The target was polyguluronate lyase, an enzyme that cleaves the guluronate-rich stretches of alginate. Its binding site for the nanobody (VHH) examined here was a patch of β-strands and adjoining loops, where charged and hydrophobic side chains lay close together.

Target sequence: MTLTRKRGLTAALTATALLVGSMVVGGSGAAAAEPCDYPAQQLDLTDWKVTLPIGSSGKPSEIEQPALDTFATAPWFQVNAKCTGVQFRAAVNGVTTSGSGYPRSELREMTDGGEEKASWSATSGTHTMVFREAFNHLPEVKPHLVGAQIHDGDDDVTVFRLEGTSLYITKGDDTHHKLVTSDYKLNTVFEGKFVVSGGKIKVYYNGVLQTTISHTSSGNYFKAGAYTQANCSNSSPCSSSNYGQVSLYKLQVTHS

Starting nanobody: QVQLVEYGGGSVQAGGYLRLSCVASGSNFSDDLMGWYRQAPGKERELVASILGGLSTVYADSVKGRFTISRDNAKNTVYLQMNSLKPEDTAVYYCAAREWKEPDIYYWGQGTQVTVSS

Folding the sequences together gives this model.
């Protein structure tokens, strides 16, 4: 099925189309159910690209716009079974970037309709990412998974990191900077939010401020998806059945 | 525009219980982050509990184990069951809602008084 119409295409909304078959009208609202073929039909991915755990060693596949709008690759990046969001999966034997030993299926913030990498200053303006996600599955042996991050030109700055049933917000190398809950149950949807303004990062869980982190660098960007914190050197079996998975249901970035 | 109305406040002796409800209109209730806040005289408004979906909850430490937040999406209603009430729970209780696309904008009810006498 190549139902490739994108919502942003605009076409016009126009009544006259009715003679050409249906444009819409009345009861046909039910016939306009959103297709569940591509992640970009569930999330606004205009200003994103995705890095996948497949491709060549040190050079994982990346999908940018406009190809991202009609792209899915099961099981790593696809609409979830309920058609309510997007599944991101990365197995411990997945391909990694040259700068990391860990595999990902993860969105990286872009700008200008996906044409340019996002890169913003922590001290100028206000930069907000709100997301709703759930951790669905953890790798064996080292059950660690990252679901959302702020990264700068050098390193991760702060992330939501699940270790077993303990959900943390990290601060640089301090992976246990703030314990959000020690009783996280897989598949529980939560809302995370980063608000960056005036050299401070405020991190929220379900609307409740968890920590404020001082951060003044430029070159920052948001990430969201699954970044499995295990690989075949520290987890077994070394197979695609051993993986981290995150479902992402809502995603919005604003800069002001 | 979201509108919230709280019900169920009143006076009760310490050790007693109350159940508050908050009816929402004008929003996509099932997607909203719902919460209860309280404000005692001379103090700042503080979180009591929040709920996302049916199971993703946060509670203030002072109420854990005694209070339970829940929601009924069919009735656009969020509840706060308050057990083992203490005099320090005395406050005006406010329902709050926040849509996910407007993460800095909270909608508030007018509040309902809870008074716990010793």
């Amino acid at each position: 099925m190549t139902l490739t119409r994108k919502r942003g295409l605009t076409a016009a909304l126009t009544a006259t189309a009715l003679l050409v078959g249906s444009m819409v009208v009345g009861g046909s609202g039910a016939a306009a159910a959103e297709p569940c073929d591509y992640p970009a039909q569930q999330l606004d991915l205009t200003d994103w690209k995705v890095t996948l755990p497949i491709g060549s060693s040190g050079k994982p596949s990346e999908i940018e716009q406009p190809a991202l709008d009609t792209f899915a690759t099961a099981p790593w990046f696809q609409v979830n079974a309920k058609c309510t969001g997007v599944q991101f999966r990365a197995a411990v034997n997945g391909v990694t970037t040259s700068g990391s030993g860990y595999p990902r299926s993860e969105l990286r913030e872009m700008t200008d309709g996906g044409e340019e990498k996002a890169s913003w200053s922590a001290t100028s303006g206000t930069h907000t990412m709100v997301f709703r996600e759930a951790f669905n599955h953890l790798p064996e042996v080292k059950p660690h998974l990252v679901g959302a991050q702020i990264h700068d030109g050098d390193d991760d700055v702060t992330v939501f990191r699940l270790e077993g049933t303990s959900l943390y917000i990290t601060k640089g190398d301090d992976t246990h900077h703030k314990l959000v809950t020690s009783d996280y149950k897989l598949n529980t949807v939560f809302e995370g939010k980063f608000v960056v303004s005036g050299g401070k990062i405020k991190v929220y869980y379900n609307g409740v401020l968890q920590t404020t982190i001082s951060h003044t660098s430029s070159g920052n960007y948001f990430k969201a998806g699954a970044y499995t914190q295990a690989n075949c050197s520290n987890s077994s079996p070394c197979s695609s059945s051993n993986y981290g998975q995150v479902s992402l249901y809502k995603l919005q970035v604003t800069h002001s | 525009q979201v509108q919230l109305v709280e019900y169920g406040g009143g006076s009760v002796q310490a050790g007693g219980y109350l159940r508050l409800s908050c009816v929402a209109s004008g929003s996509n209730f099932s997607d909203d982050l719902m919460g209860w806040y309280r404000q005692a005289p001379g103090k700042e408004r503080e979180l009591v509990a929040s709920i996302l979906g049916g199971l993703s909850t946060v509670y203030a430490d002072s109420v854990k184990g005694r209070f339970t937040i829940s929601r009924d999406n069919a009735k656009n209603t969020v509840y706060l069951q308050m057990n083992s009430l203490k005099p320090e729970d005395t406050a005006v209780y406010y329902c709050a809602a926040r849509e996910w696309k407007e993460p800095d904008i909270y909608y508030w009810g007018q509040g309902t008084q809870v008074t716990v006498s010793s």

Residues are numbered sequentially along each chain, not by an antibody scheme. Every structure described here, and every gain, loss or lack of change, was estimated by computation rather than measured.

In the starting model, the nanobody's CDR3 lay across the strands. Its W100 rested against target V130, R132 and K250 to Q252, while R98 and D104 formed salt bridges with target E191 and K193, respectively. From CDR1, D31 paired with target K250. CDR2, helped by L33 and framework L47, covered target V189 to E191 and the segment from Y205 to V208. This design was the first baseline, meaning the best so far, on which each variant was built and against which it was judged.

L33Q, in CDR1, gave a large predicted loss. The leucine had rested against target N206, but with glutamine the nanobody could not be placed reliably, so no new contacts could be read. A compact nonpolar side chain probably suited this spot better than a flexible amide.

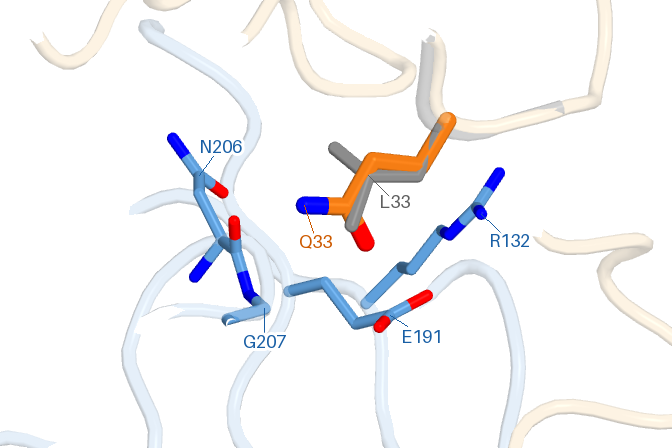
L33Q laid onto the baseline pose near target R132, E191, N206 and G207, with the old side chain gray, the new one orange and target residues blue. Here and below, any dashes link polar atoms that lie close in one sampled model; the text counts only contacts that most of the models share.

With D104N, in CDR3, the modelled interface improved, and the variant became the baseline. The aspartate's salt bridge with target K193 gave way to hydrogen bonds from asparagine to K193 and T128. Nearby, the nanobody's W100 added contact with target F131 and took over from K101 in making a backbone hydrogen bond to target Q252, although P103 lost some contact with K193. A neutral amide may have let the loop settle better while still engaging the lysine.

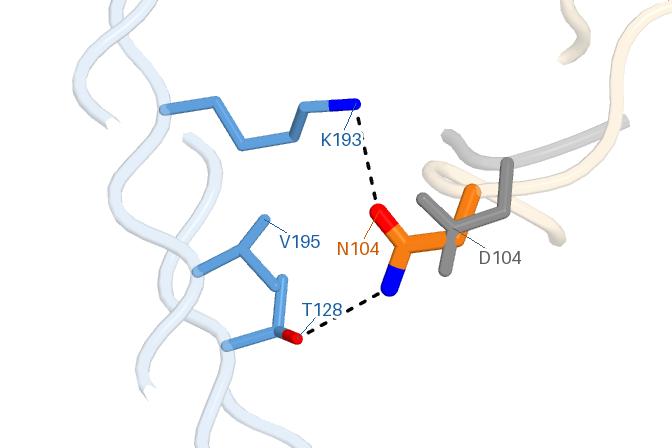
D104N beside target T128, K193 and V195.

R98N, also in CDR3, was predicted to bind much more weakly. The arginine had formed a salt bridge with target E191, despite lying near the positive charges of target R132 and K193. Asparagine, shorter and uncharged, left the complex without a dependable pose, suggesting that the bridge was worth more than any repulsion cost.

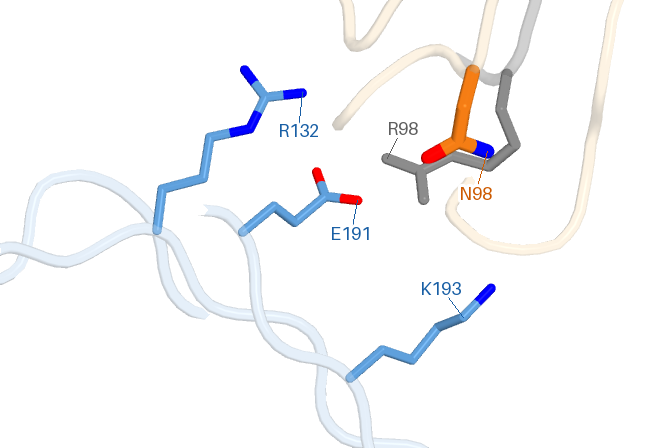
R98N near target R132, E191 and K193.

The CDR3 pair R98Y/P103L produced a large predicted loss. Tyrosine removed the charge that had paired with target E191, and leucine replaced a proline that touched target V130 and made a backbone hydrogen bond to K193. The resulting model was too uncertain to interpret. Losing the arginine could have been enough, so the leucine's own effect remained unknown.

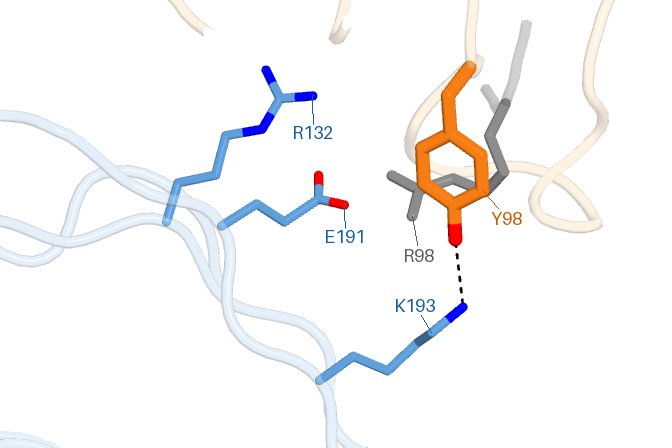
R98Y near target R132, E191 and K193.

With T57W/P103I, the modelled interface deteriorated sharply. In CDR2, threonine 57 had only grazed target N206, and tryptophan did little more, brushing Y205 and N206. Isoleucine 103 kept contact with target V130 and reached Q252, but lacked the proline's backbone hydrogen bond to K193. Hydrogen bonds from the nanobody's W100 to target Q252 and from its Y106 to the G207 backbone also disappeared. Proline may have held CDR3 in shape, though the two mutations could not be separated.

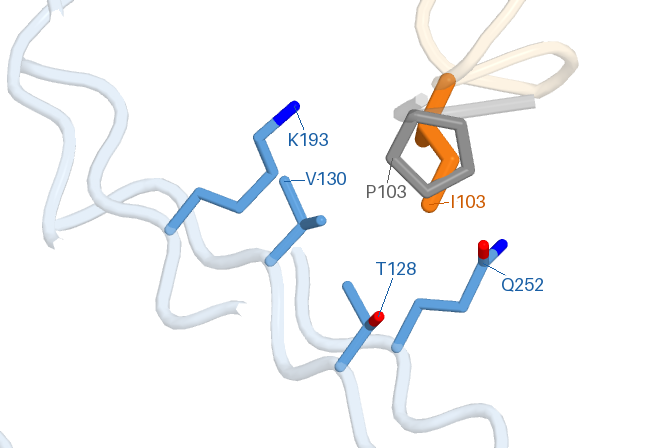
P103I among target T128, V130, K193 and Q252.

S56K, in CDR2, brought a large predicted loss. The serine had hydrogen-bonded to target N206 and to the backbone of V189, and the lysine variant yielded no trustworthy placement. A small hydroxyl can make such bonds at close range, where a long, charged side chain probably could not fit.

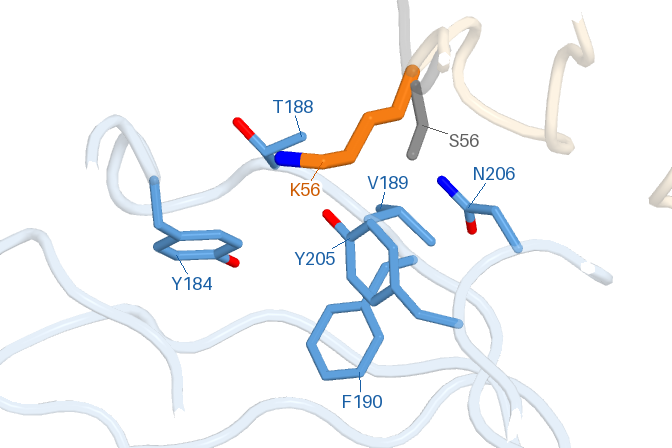
S56K laid onto the baseline pose, near target T188, V189, F190, Y205 and N206.

R98A was predicted to weaken binding greatly. Alanine could offer nothing in place of the salt bridge to target E191, and again no binding mode emerged clearly. Since small, polar and aromatic replacements had all fared alike, the likeliest explanation was the loss of arginine's charge and reach.

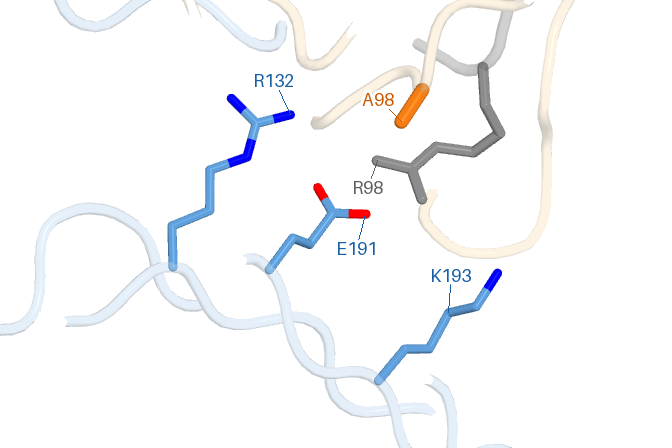
R98A near target R132, E191 and K193.

T57I/I105T gave a predicted gain, and both mutations entered the baseline. Position 57 in CDR2 lost its faint contact with target N206, and position 105 in CDR3 had no consistent target contact before or after. Elsewhere, the nanobody's D31 gained a salt bridge with target R132, L55 met that same arginine, and P103 reached T128. Meanwhile its L33, L47 and S50 lost contacts with target N206 and V208. The effect appeared indirect, and the contacts did not show which mutation was responsible.

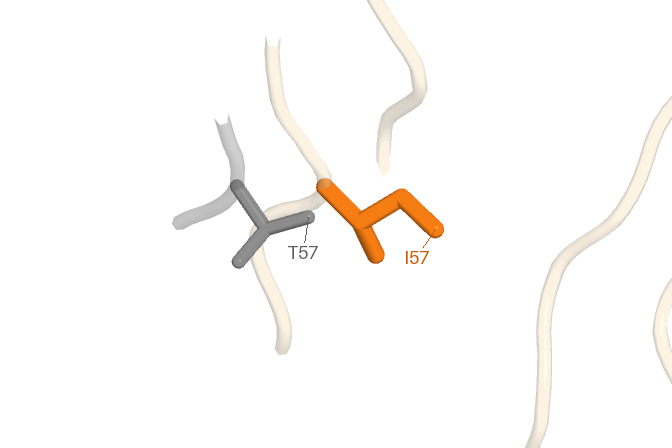
T57I, with no target residue close enough to be drawn.

L55D, in CDR2, was predicted to bind more tightly and was carried forward. The leucine had lain against target R132 and V189, whereas aspartate only skimmed T188. The nanobody's L33 and S50 regained their contacts with target N206, and L47 returned to V208, while L52 lost N206 and CDR3 lost its contacts with T128. The aspartate formed no salt bridge, so the benefit may have come from letting the nanobody reseat against the N206 loop.

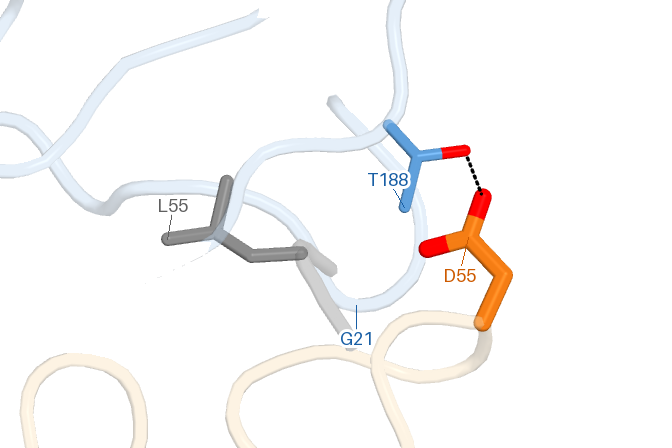
L55D near target G21 and T188, with the previous binder laid onto the new pose.

For S30N/V58R, the result was a large predicted loss. Position 30 in CDR1 made no lasting target contact with either side chain. In CDR2, valine 58 had sat against target Y205 and V208; arginine kept V208 and hydrogen-bonded to Q210 and the backbone of V180, but left Y205. Those polar bonds may have been a poor trade for a snug hydrophobic fit, although S30N could also have contributed.

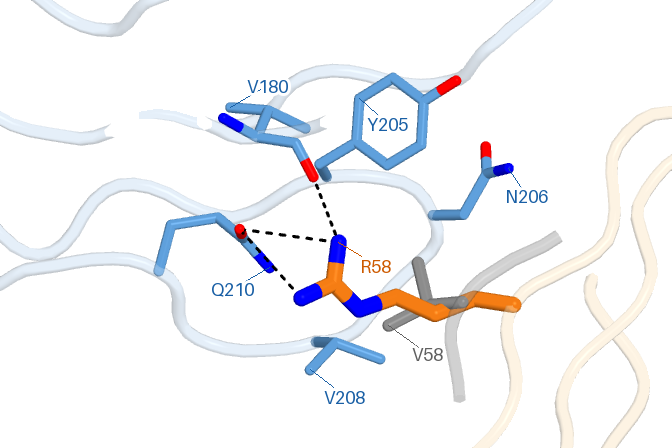
V58R among target V180, Y205, N206, V208 and Q210.

S50N, in CDR2, improved the modelled interface and joined the baseline. Serine and asparagine both hydrogen-bonded to the backbone of target N206, so the contacts did not explain the gain. The slightly longer amide may have made the same bond with better geometry.

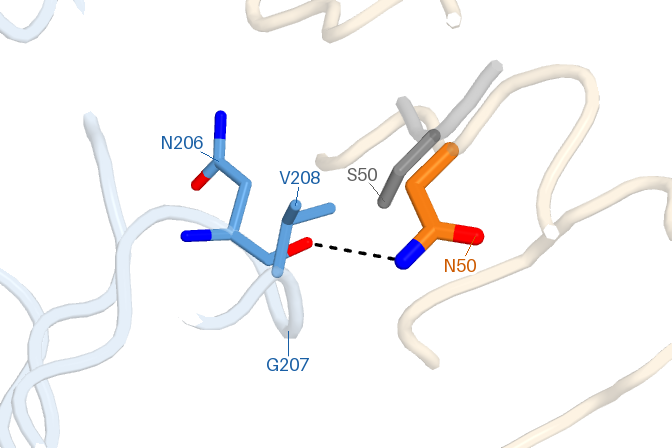
S50N beside target N206, G207 and V208.

N50Q/V58I was predicted to bind far more weakly. Glutamine 50 lost the hydrogen bond to the backbone of target N206 and lay only loosely against N206 to V208. Isoleucine 58 retained target Y205 and V208 and added N206, which the nanobody's L52 also reached. Each mutation added a carbon beside the same loop, so crowding and the missing bond were plausible causes, but neither mutation was tested alone.

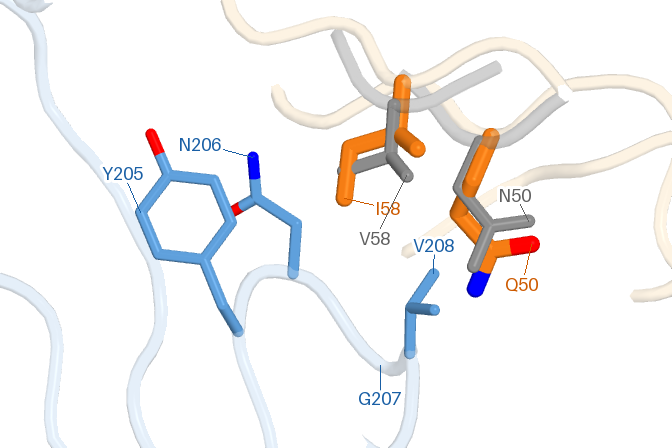
N50Q/V58I against target Y205, N206, G207 and V208.

With D31S/P103E, the modelled interface deteriorated. Serine 31 preserved the backbone hydrogen bond to target R132 but gave up the salt bridge with K250. Glutamate 103 barely reached target V130 and K193, losing the proline's contacts without pairing with the lysine, and the nanobody's W100 slipped away from target Q252. Either mutation could have accounted for the loss.

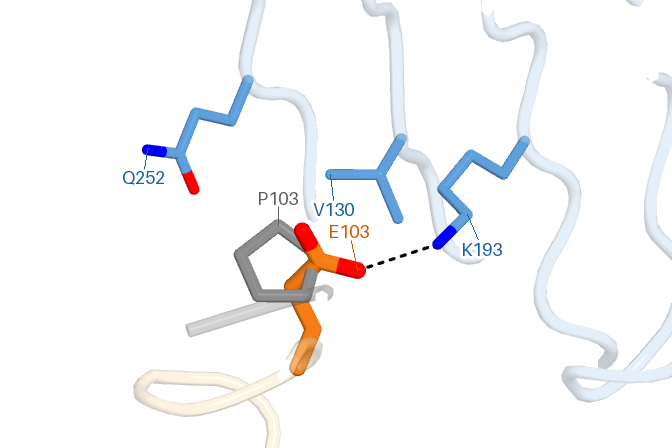
P103E near target V130, K193 and Q252.

L52F, in CDR2, led to a predicted loss. Phenylalanine kept the leucine's contacts with target R132 and V189 to E191, and added N206. The nanobody's V58, W100 and P103 also gained contacts, but its L33 and S56 lost interactions with target N206, and L47 left V208. The larger ring probably displaced neighbors that had been better seated.

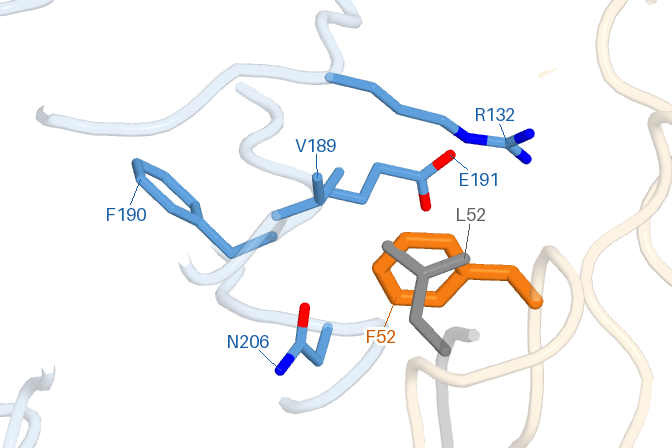
L52F among target R132, V189, F190, E191 and N206.

The best design overall combined S50N/L55D/T57I/D104N/I105T. It showed a large predicted gain over the starting nanobody, and its interface was modelled with confidence.

Final nanobody: QVQLVEYGGGSVQAGGYLRLSCVASGSNFSDDLMGWYRQAPGKERELVANILGGDSIVYADSVKGRFTISRDNAKNTVYLQMNSLKPEDTAVYYCAAREWKEPNTYYWGQGTQVTVSS

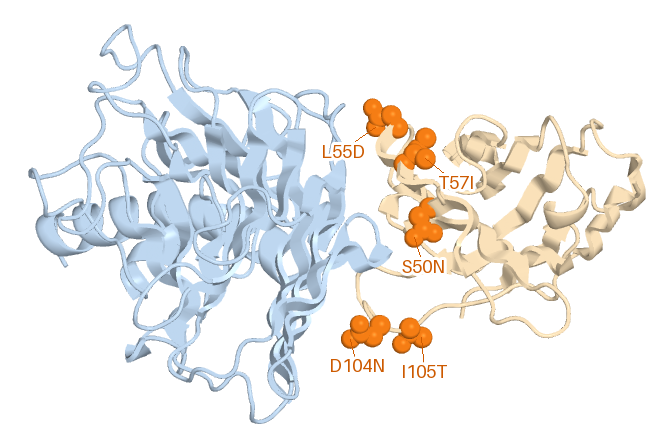
The whole final complex, with the target pale blue, the nanobody pale orange and side chains that differ from the start as orange spheres.

On the target's strands, the predictions favored arginine at nanobody position 98 to pair with E191, and a neutral amide at 104 to hydrogen-bond with K193. The nanobody's W100 spanned target V130 to R132 and K250 to Q252 in the final model, though it was never mutated. Keeping D31 opposite target K250 and P103 against target V130 was also favored, on the weaker evidence of paired mutations.

Around the target's V189 and N206 loops, the predictions favored short hydrogen-bonding side chains, asparagine at nanobody position 50 and serine at 56, alongside modest aliphatic ones, leucine at 33 and 52 and probably valine at 58. At the edge, aspartate was preferred to leucine at 55, and I57 and T105 helped as a pair without steady target contact. The changes to avoid were removing R98, putting glutamine at 33, and introducing longer or bulkier side chains at 52, 56 or, less certainly, 58. Additional contacts brought no predicted benefit when the existing hold on the target's N206 loop was disturbed.